Engineer: How does a small helical binder grip a patch of nonpolar side chains ringed by charged and polar ones? The target is a nuclear transport factor 2 family protein from Bacteroidota, and the binder has 71 residues.

Target sequence: MNTTVEQILMHHLIAFGDNNLDEILKDYTPESVIMTPNGTVKGLTEIQGFFEDFFEAIPTGSAFSMQQKIIEGNVAYIAWASKSNSVEIPMGTDTFVFEGDKIQYHTVADYRL

Starting binder: QNFTPKEERFIRENFEYFGPLAREAKEKSRDEHIRFLNAFRRIAESFKGGDEFYSLALKRVRELLVEEFLN

Analyst: It has to cover target M10, L13, I14 and M66 while accommodating E6, D18 and K69 around them. All structures and binding changes here are computed predictions, not observations.

Engineer: In the binder's second helix, F40 rests against target I14. Does F40→L help or hurt?

Analyst: It hurts predicted binding badly, and no reliable bound arrangement emerges. Leucine is nonpolar too, but may not fill the space the ring occupies.

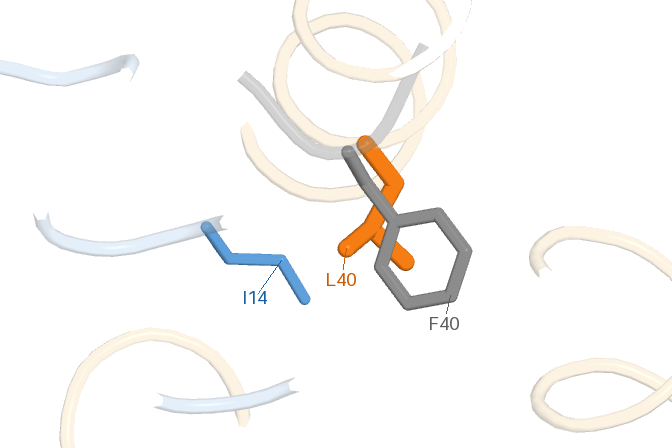
F40→L beside target I14, with the old side chain gray, the new one orange and the target's residues blue. These views use one predicted model apiece and draw its polar contacts as dashes; the discussion ignores those that don't recur across predictions.

Engineer: On the same helix, F47 nestles among target M10, L13, M66 and K69. What happens to affinity with F47→Y?

Analyst: Predicted affinity falls steeply, and the binder's placement becomes uncertain. The added hydroxyl is probably costly to bury in this largely nonpolar pocket.

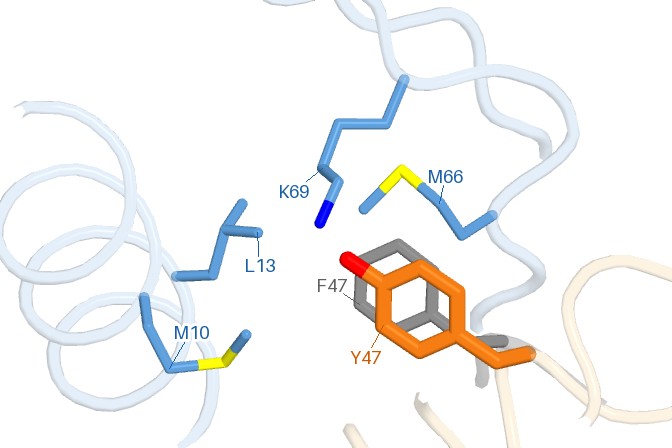
F47→Y among target M10, L13, M66 and K69.

Engineer: Would F40→M, at the contact with target I14, make the binder better?

Analyst: Probably not; it looks far worse, with no dependable model of the complex. A flexible methionine may be a poor substitute for a rigid ring.

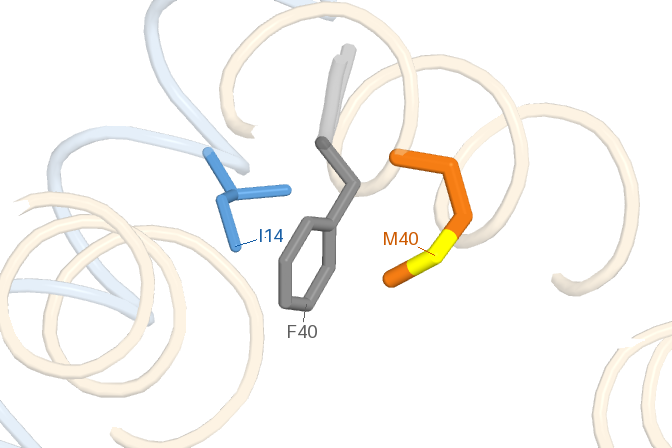
F40→M overlaid on the earlier design's pose, beside target I14.

Engineer: R35, in the second helix, lies against target D18, forming a salt bridge and a hydrogen bond to its backbone. Say whether R35→Y raises binding.

Analyst: It doesn't; predicted binding drops sharply, and the docking is unresolved. Losing the positive charge opposite the aspartate is a likely cause.

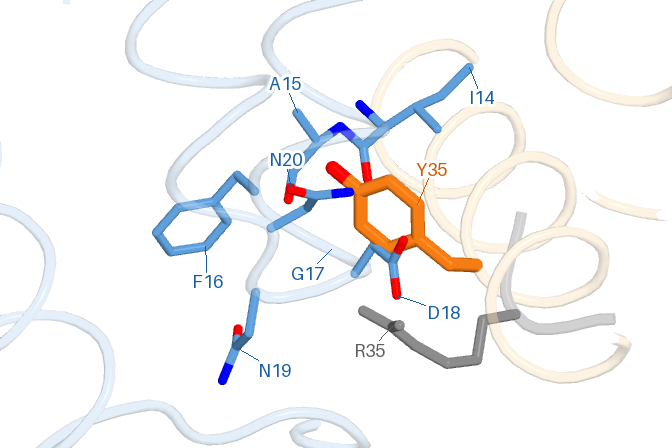
R35→Y overlaid on the earlier pose, with target residues I14 through N20.

Engineer: One turn along, binder A39 also touches target D18. Is the A39→L variant tighter or looser than the start?

Analyst: Much looser, by prediction. Its contacts can't be assigned with confidence, but leucine plausibly needs more room than this spot offers.

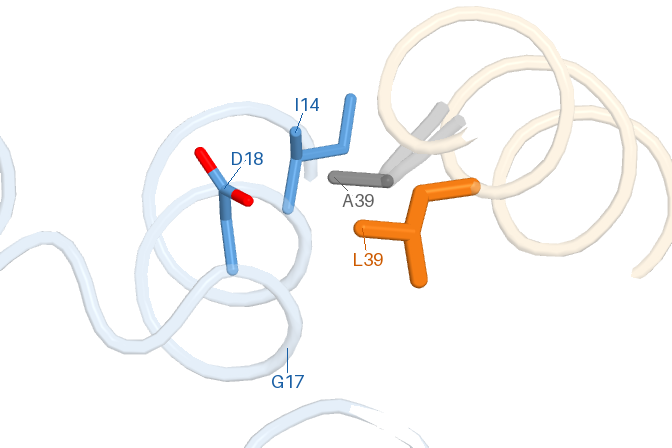
A39→L near target I14, G17 and D18.

Engineer: In the first helix, E24 sits near target E23, another negative charge. Does E24→D help or hurt?

Analyst: It is predicted to hurt greatly, leaving no trustworthy pose. Aspartate keeps the charge on a shorter side chain and favors helices less, but the contacts don't explain so large a loss.

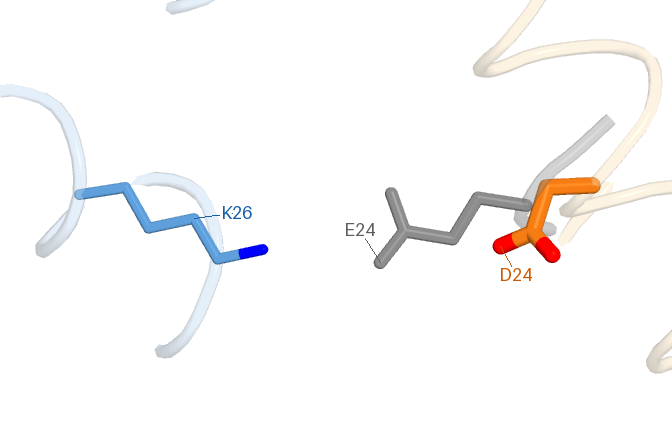
E24→D overlaid on the earlier pose, with target K26.

Engineer: F36, in the second helix, leans on target I14. What happens to affinity with F36→E?

Analyst: Computed affinity falls a long way, and the binder finds no clear seat. A carboxylate presumably makes a poor cover for isoleucine.

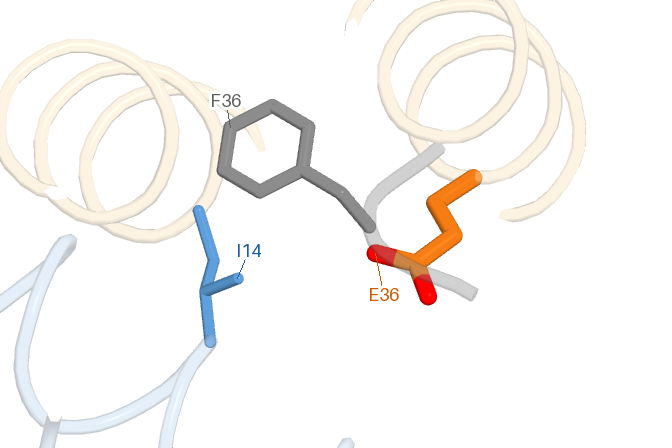
F36→E overlaid on the earlier pose, beside target I14.

Engineer: Farther along that helix, G50 only grazes target M66. Would G50→Y make the binder better?

Analyst: Probably, yes, by a large predicted margin, and this becomes the current lead. Y50 lies against target M66, Q67 and Q68, hydrogen bonding to Q68 and the backbone of K69. Tyrosine seems to engage a strand that glycine could hardly reach, and may also steady the helix.

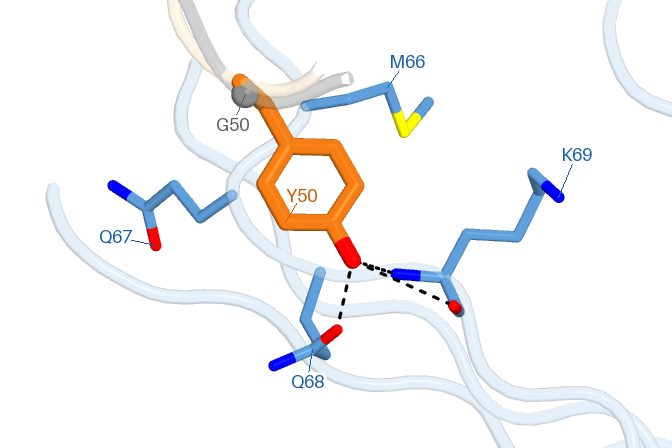
G50→Y alongside target M66, Q67, Q68 and K69.

Engineer: With Y50 carried forward, the next trial changes the arginine paired with target D18. Say whether R35→P raises binding.

Analyst: It doesn't; modelled binding is far lower, with no convincing placement. Like tyrosine, proline gives up the salt bridge, and it may distort the helix besides.

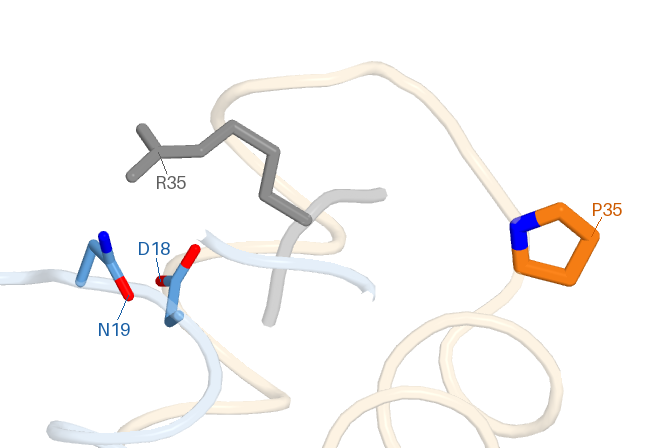
R35→P overlaid on the earlier pose, near target D18 and N19.

Engineer: F40→L comes up again, replacing the ring on target I14, now with Y50 present. Is it tighter or looser than the current lead?

Analyst: Far looser in the prediction, and again the bound geometry is unclear. The tyrosine apparently can't compensate for losing this ring.

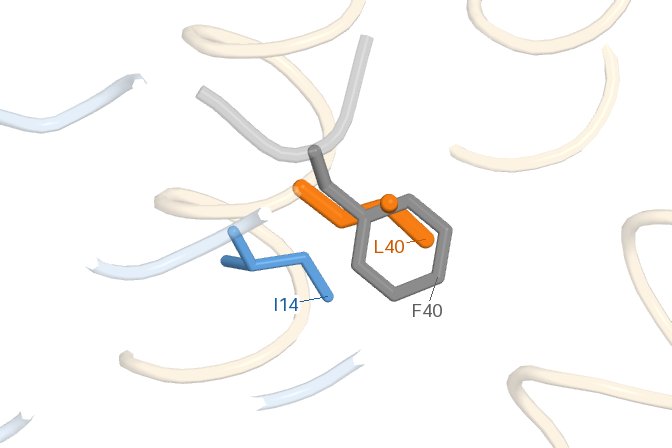
F40→L in the Y50 binder, beside target I14.

Engineer: F53, in the third helix, has no lasting contact with the target. Does F53→R help or hurt?

Analyst: It helps predicted binding and joins the current lead. R53 makes no steady contact either, while binder F47 picks up target L13 and binder Y50 loses target M66. Those shifts don't clearly explain the gain; arginine may simply suit a position open to water.

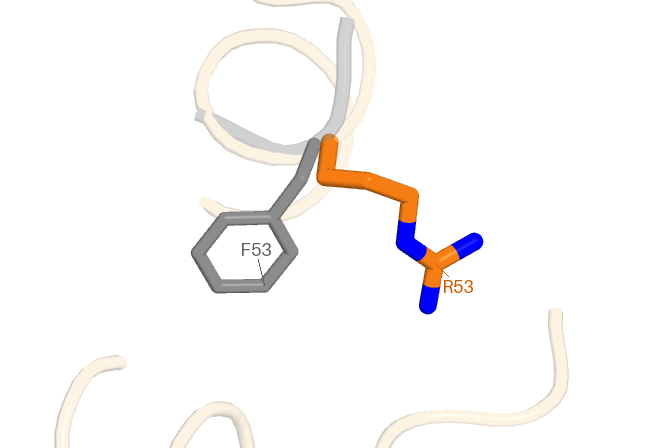
F53→R, with no target residue close enough to draw.

Engineer: Its neighbor Y54 touches target E6, M10 and K69, with a hydrogen bond to E6. What happens to affinity with Y54→E?

Analyst: Expected affinity falls heavily. E54 forms a salt bridge with target K69 but sits near the negative E6, and binder F47 loses target L13. Repulsion and lost packing probably outweigh the new charge pair.

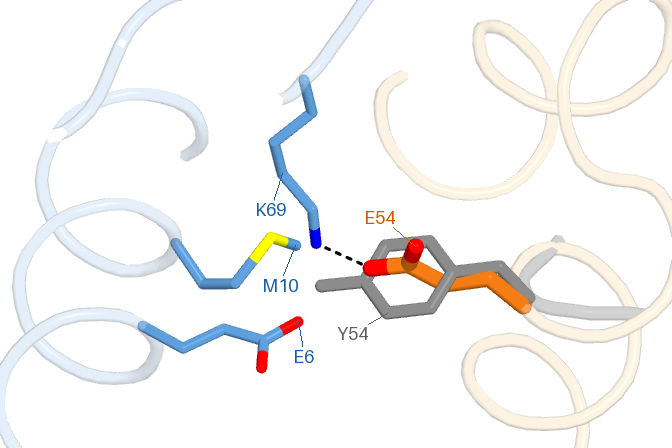
Y54→E among target E6, M10 and K69.

Engineer: In the first helix, L21 just brushes target H11 and E23. Would L21→V make the binder better?

Analyst: Probably, yes; the prediction improves, so the current lead takes this swap too. V21 settles against target H11, suggesting that the shorter side chain fits better beside the histidine.

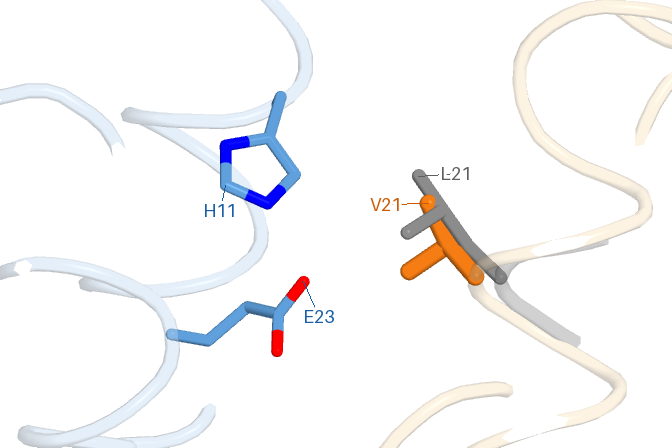
L21→V near target H11 and E23.

Engineer: Binder F40 still meets target I14. Say whether F40→I raises binding.

Analyst: It doesn't; it lowers predicted binding. I40 keeps touching target I14, though binder R42 loses a hydrogen bond to target T60. Taken with leucine and methionine, this suggests that the ring's shape matters beyond being nonpolar.

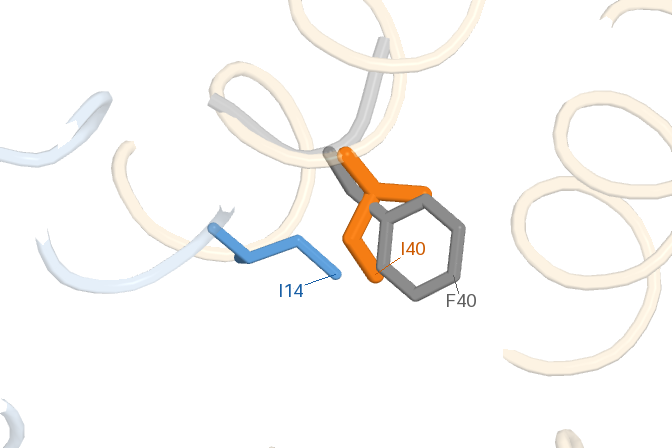
F40→I beside target I14.

Engineer: Y17, in the first helix, lies across target T3, Q7 and H11. Is the Y17→T variant tighter or looser than the current lead?

Analyst: Looser, as modelled. T17 hydrogen bonds to target Q7, but the ring's packing is gone. Binder V21 shifts from target H11 to E23, and target G17 gains a contact with binder A39 while losing its backbone hydrogen bond to binder R42. The new bond probably can't replace such broad coverage.

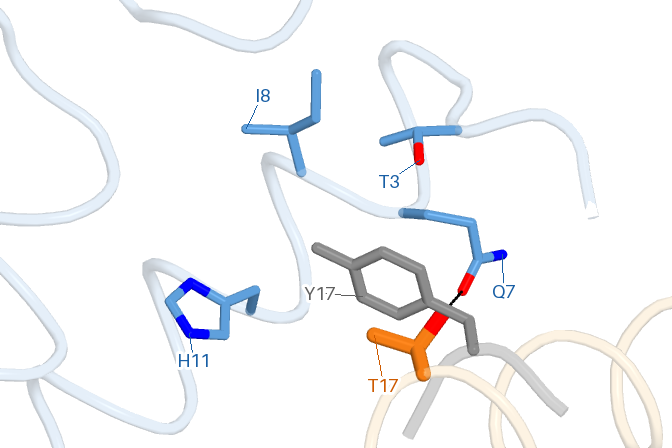
Y17→T near target T3, Q7, I8 and H11.

Engineer: Binder F47 occupies the pocket of target M10, L13, M66 and K69. Does F47→L help or hurt?

Analyst: It hurts severely in the prediction. L47 reaches only target M66. With tyrosine also faring poorly, the pocket appears to favor a large ring without a polar tip.

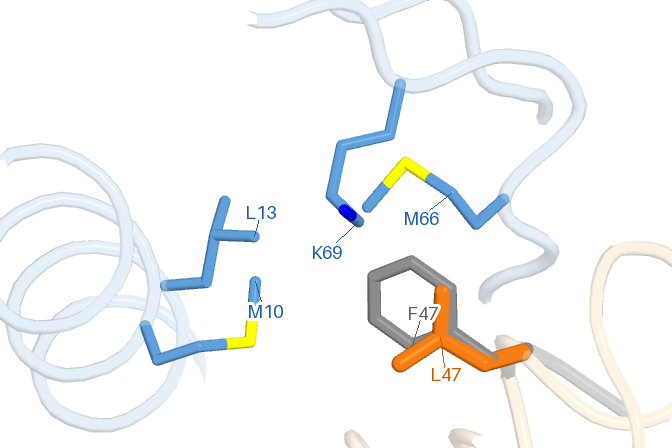
F47→L among target M10, L13, M66 and K69.

Engineer: What happens to affinity with A39→V, where the alanine abuts target D18?

Analyst: Predicted affinity falls sharply. V39 touches target I14, G17 and D18, and binder E13 gains a backbone hydrogen bond with target Q7. However, binder R42 loses its hydrogen bond to the target's G17 backbone and its contact with G61. As with leucine, added bulk may crowd a close fit.

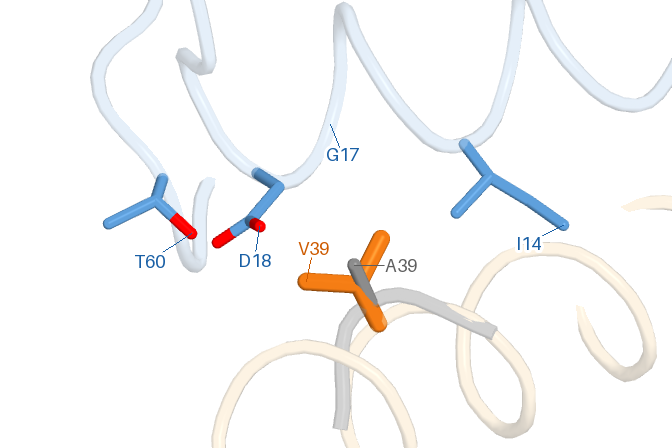
A39→V near target I14, G17, D18 and T60.

Engineer: Which design ranks highest overall?

Analyst: The one carrying G50→Y, F53→R and L21→V. It is predicted to bind far better than the start, and its interface is modelled with confidence.

Final binder: QNFTPKEERFIRENFEYFGPVAREAKEKSRDEHIRFLNAFRRIAESFKGYDERYSLALKRVRELLVEEFLN

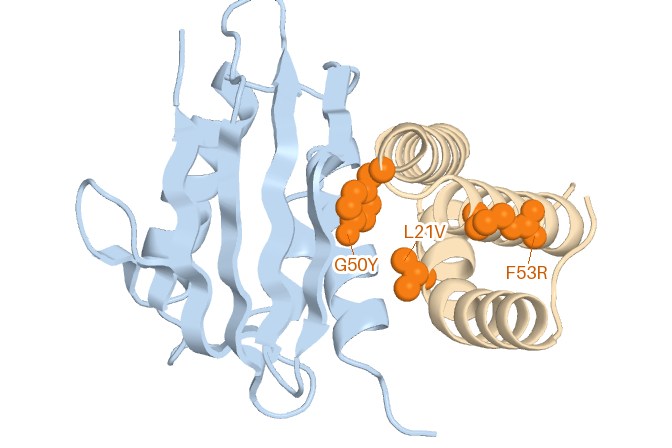
The final complex, with the target pale blue, the binder pale orange and the side chains that differ from the start as orange spheres.

Engineer: So what does this target want from a binder?

Analyst: The predictions favor aromatic cover for its nonpolar center: binder F36 and F40 on target I14, and binder F47 between target M10, L13, M66 and K69. Binder F18, I43 and L58 add packing, and S46 makes a backbone hydrogen bond with target M66, though no trial tests those positions.

At the rim, they favor tyrosines: binder Y17 across target T3, Q7 and H11, Y50 along target Q67 to K69, and Y54 against target E6, M10 and K69. Opposite target D18, they prefer a positive arginine at binder position 35 and a small alanine at 39. Valine suits binder position 21, beside target H11, and arginine suits 53, off the interface.

They disfavor trading the interface rings for aliphatic, small polar or acidic side chains. They also weigh against adding a hydroxyl at binder position 47, enlarging 39, removing the charge at 35, or shortening E24, which pairs with target K26 in the final model.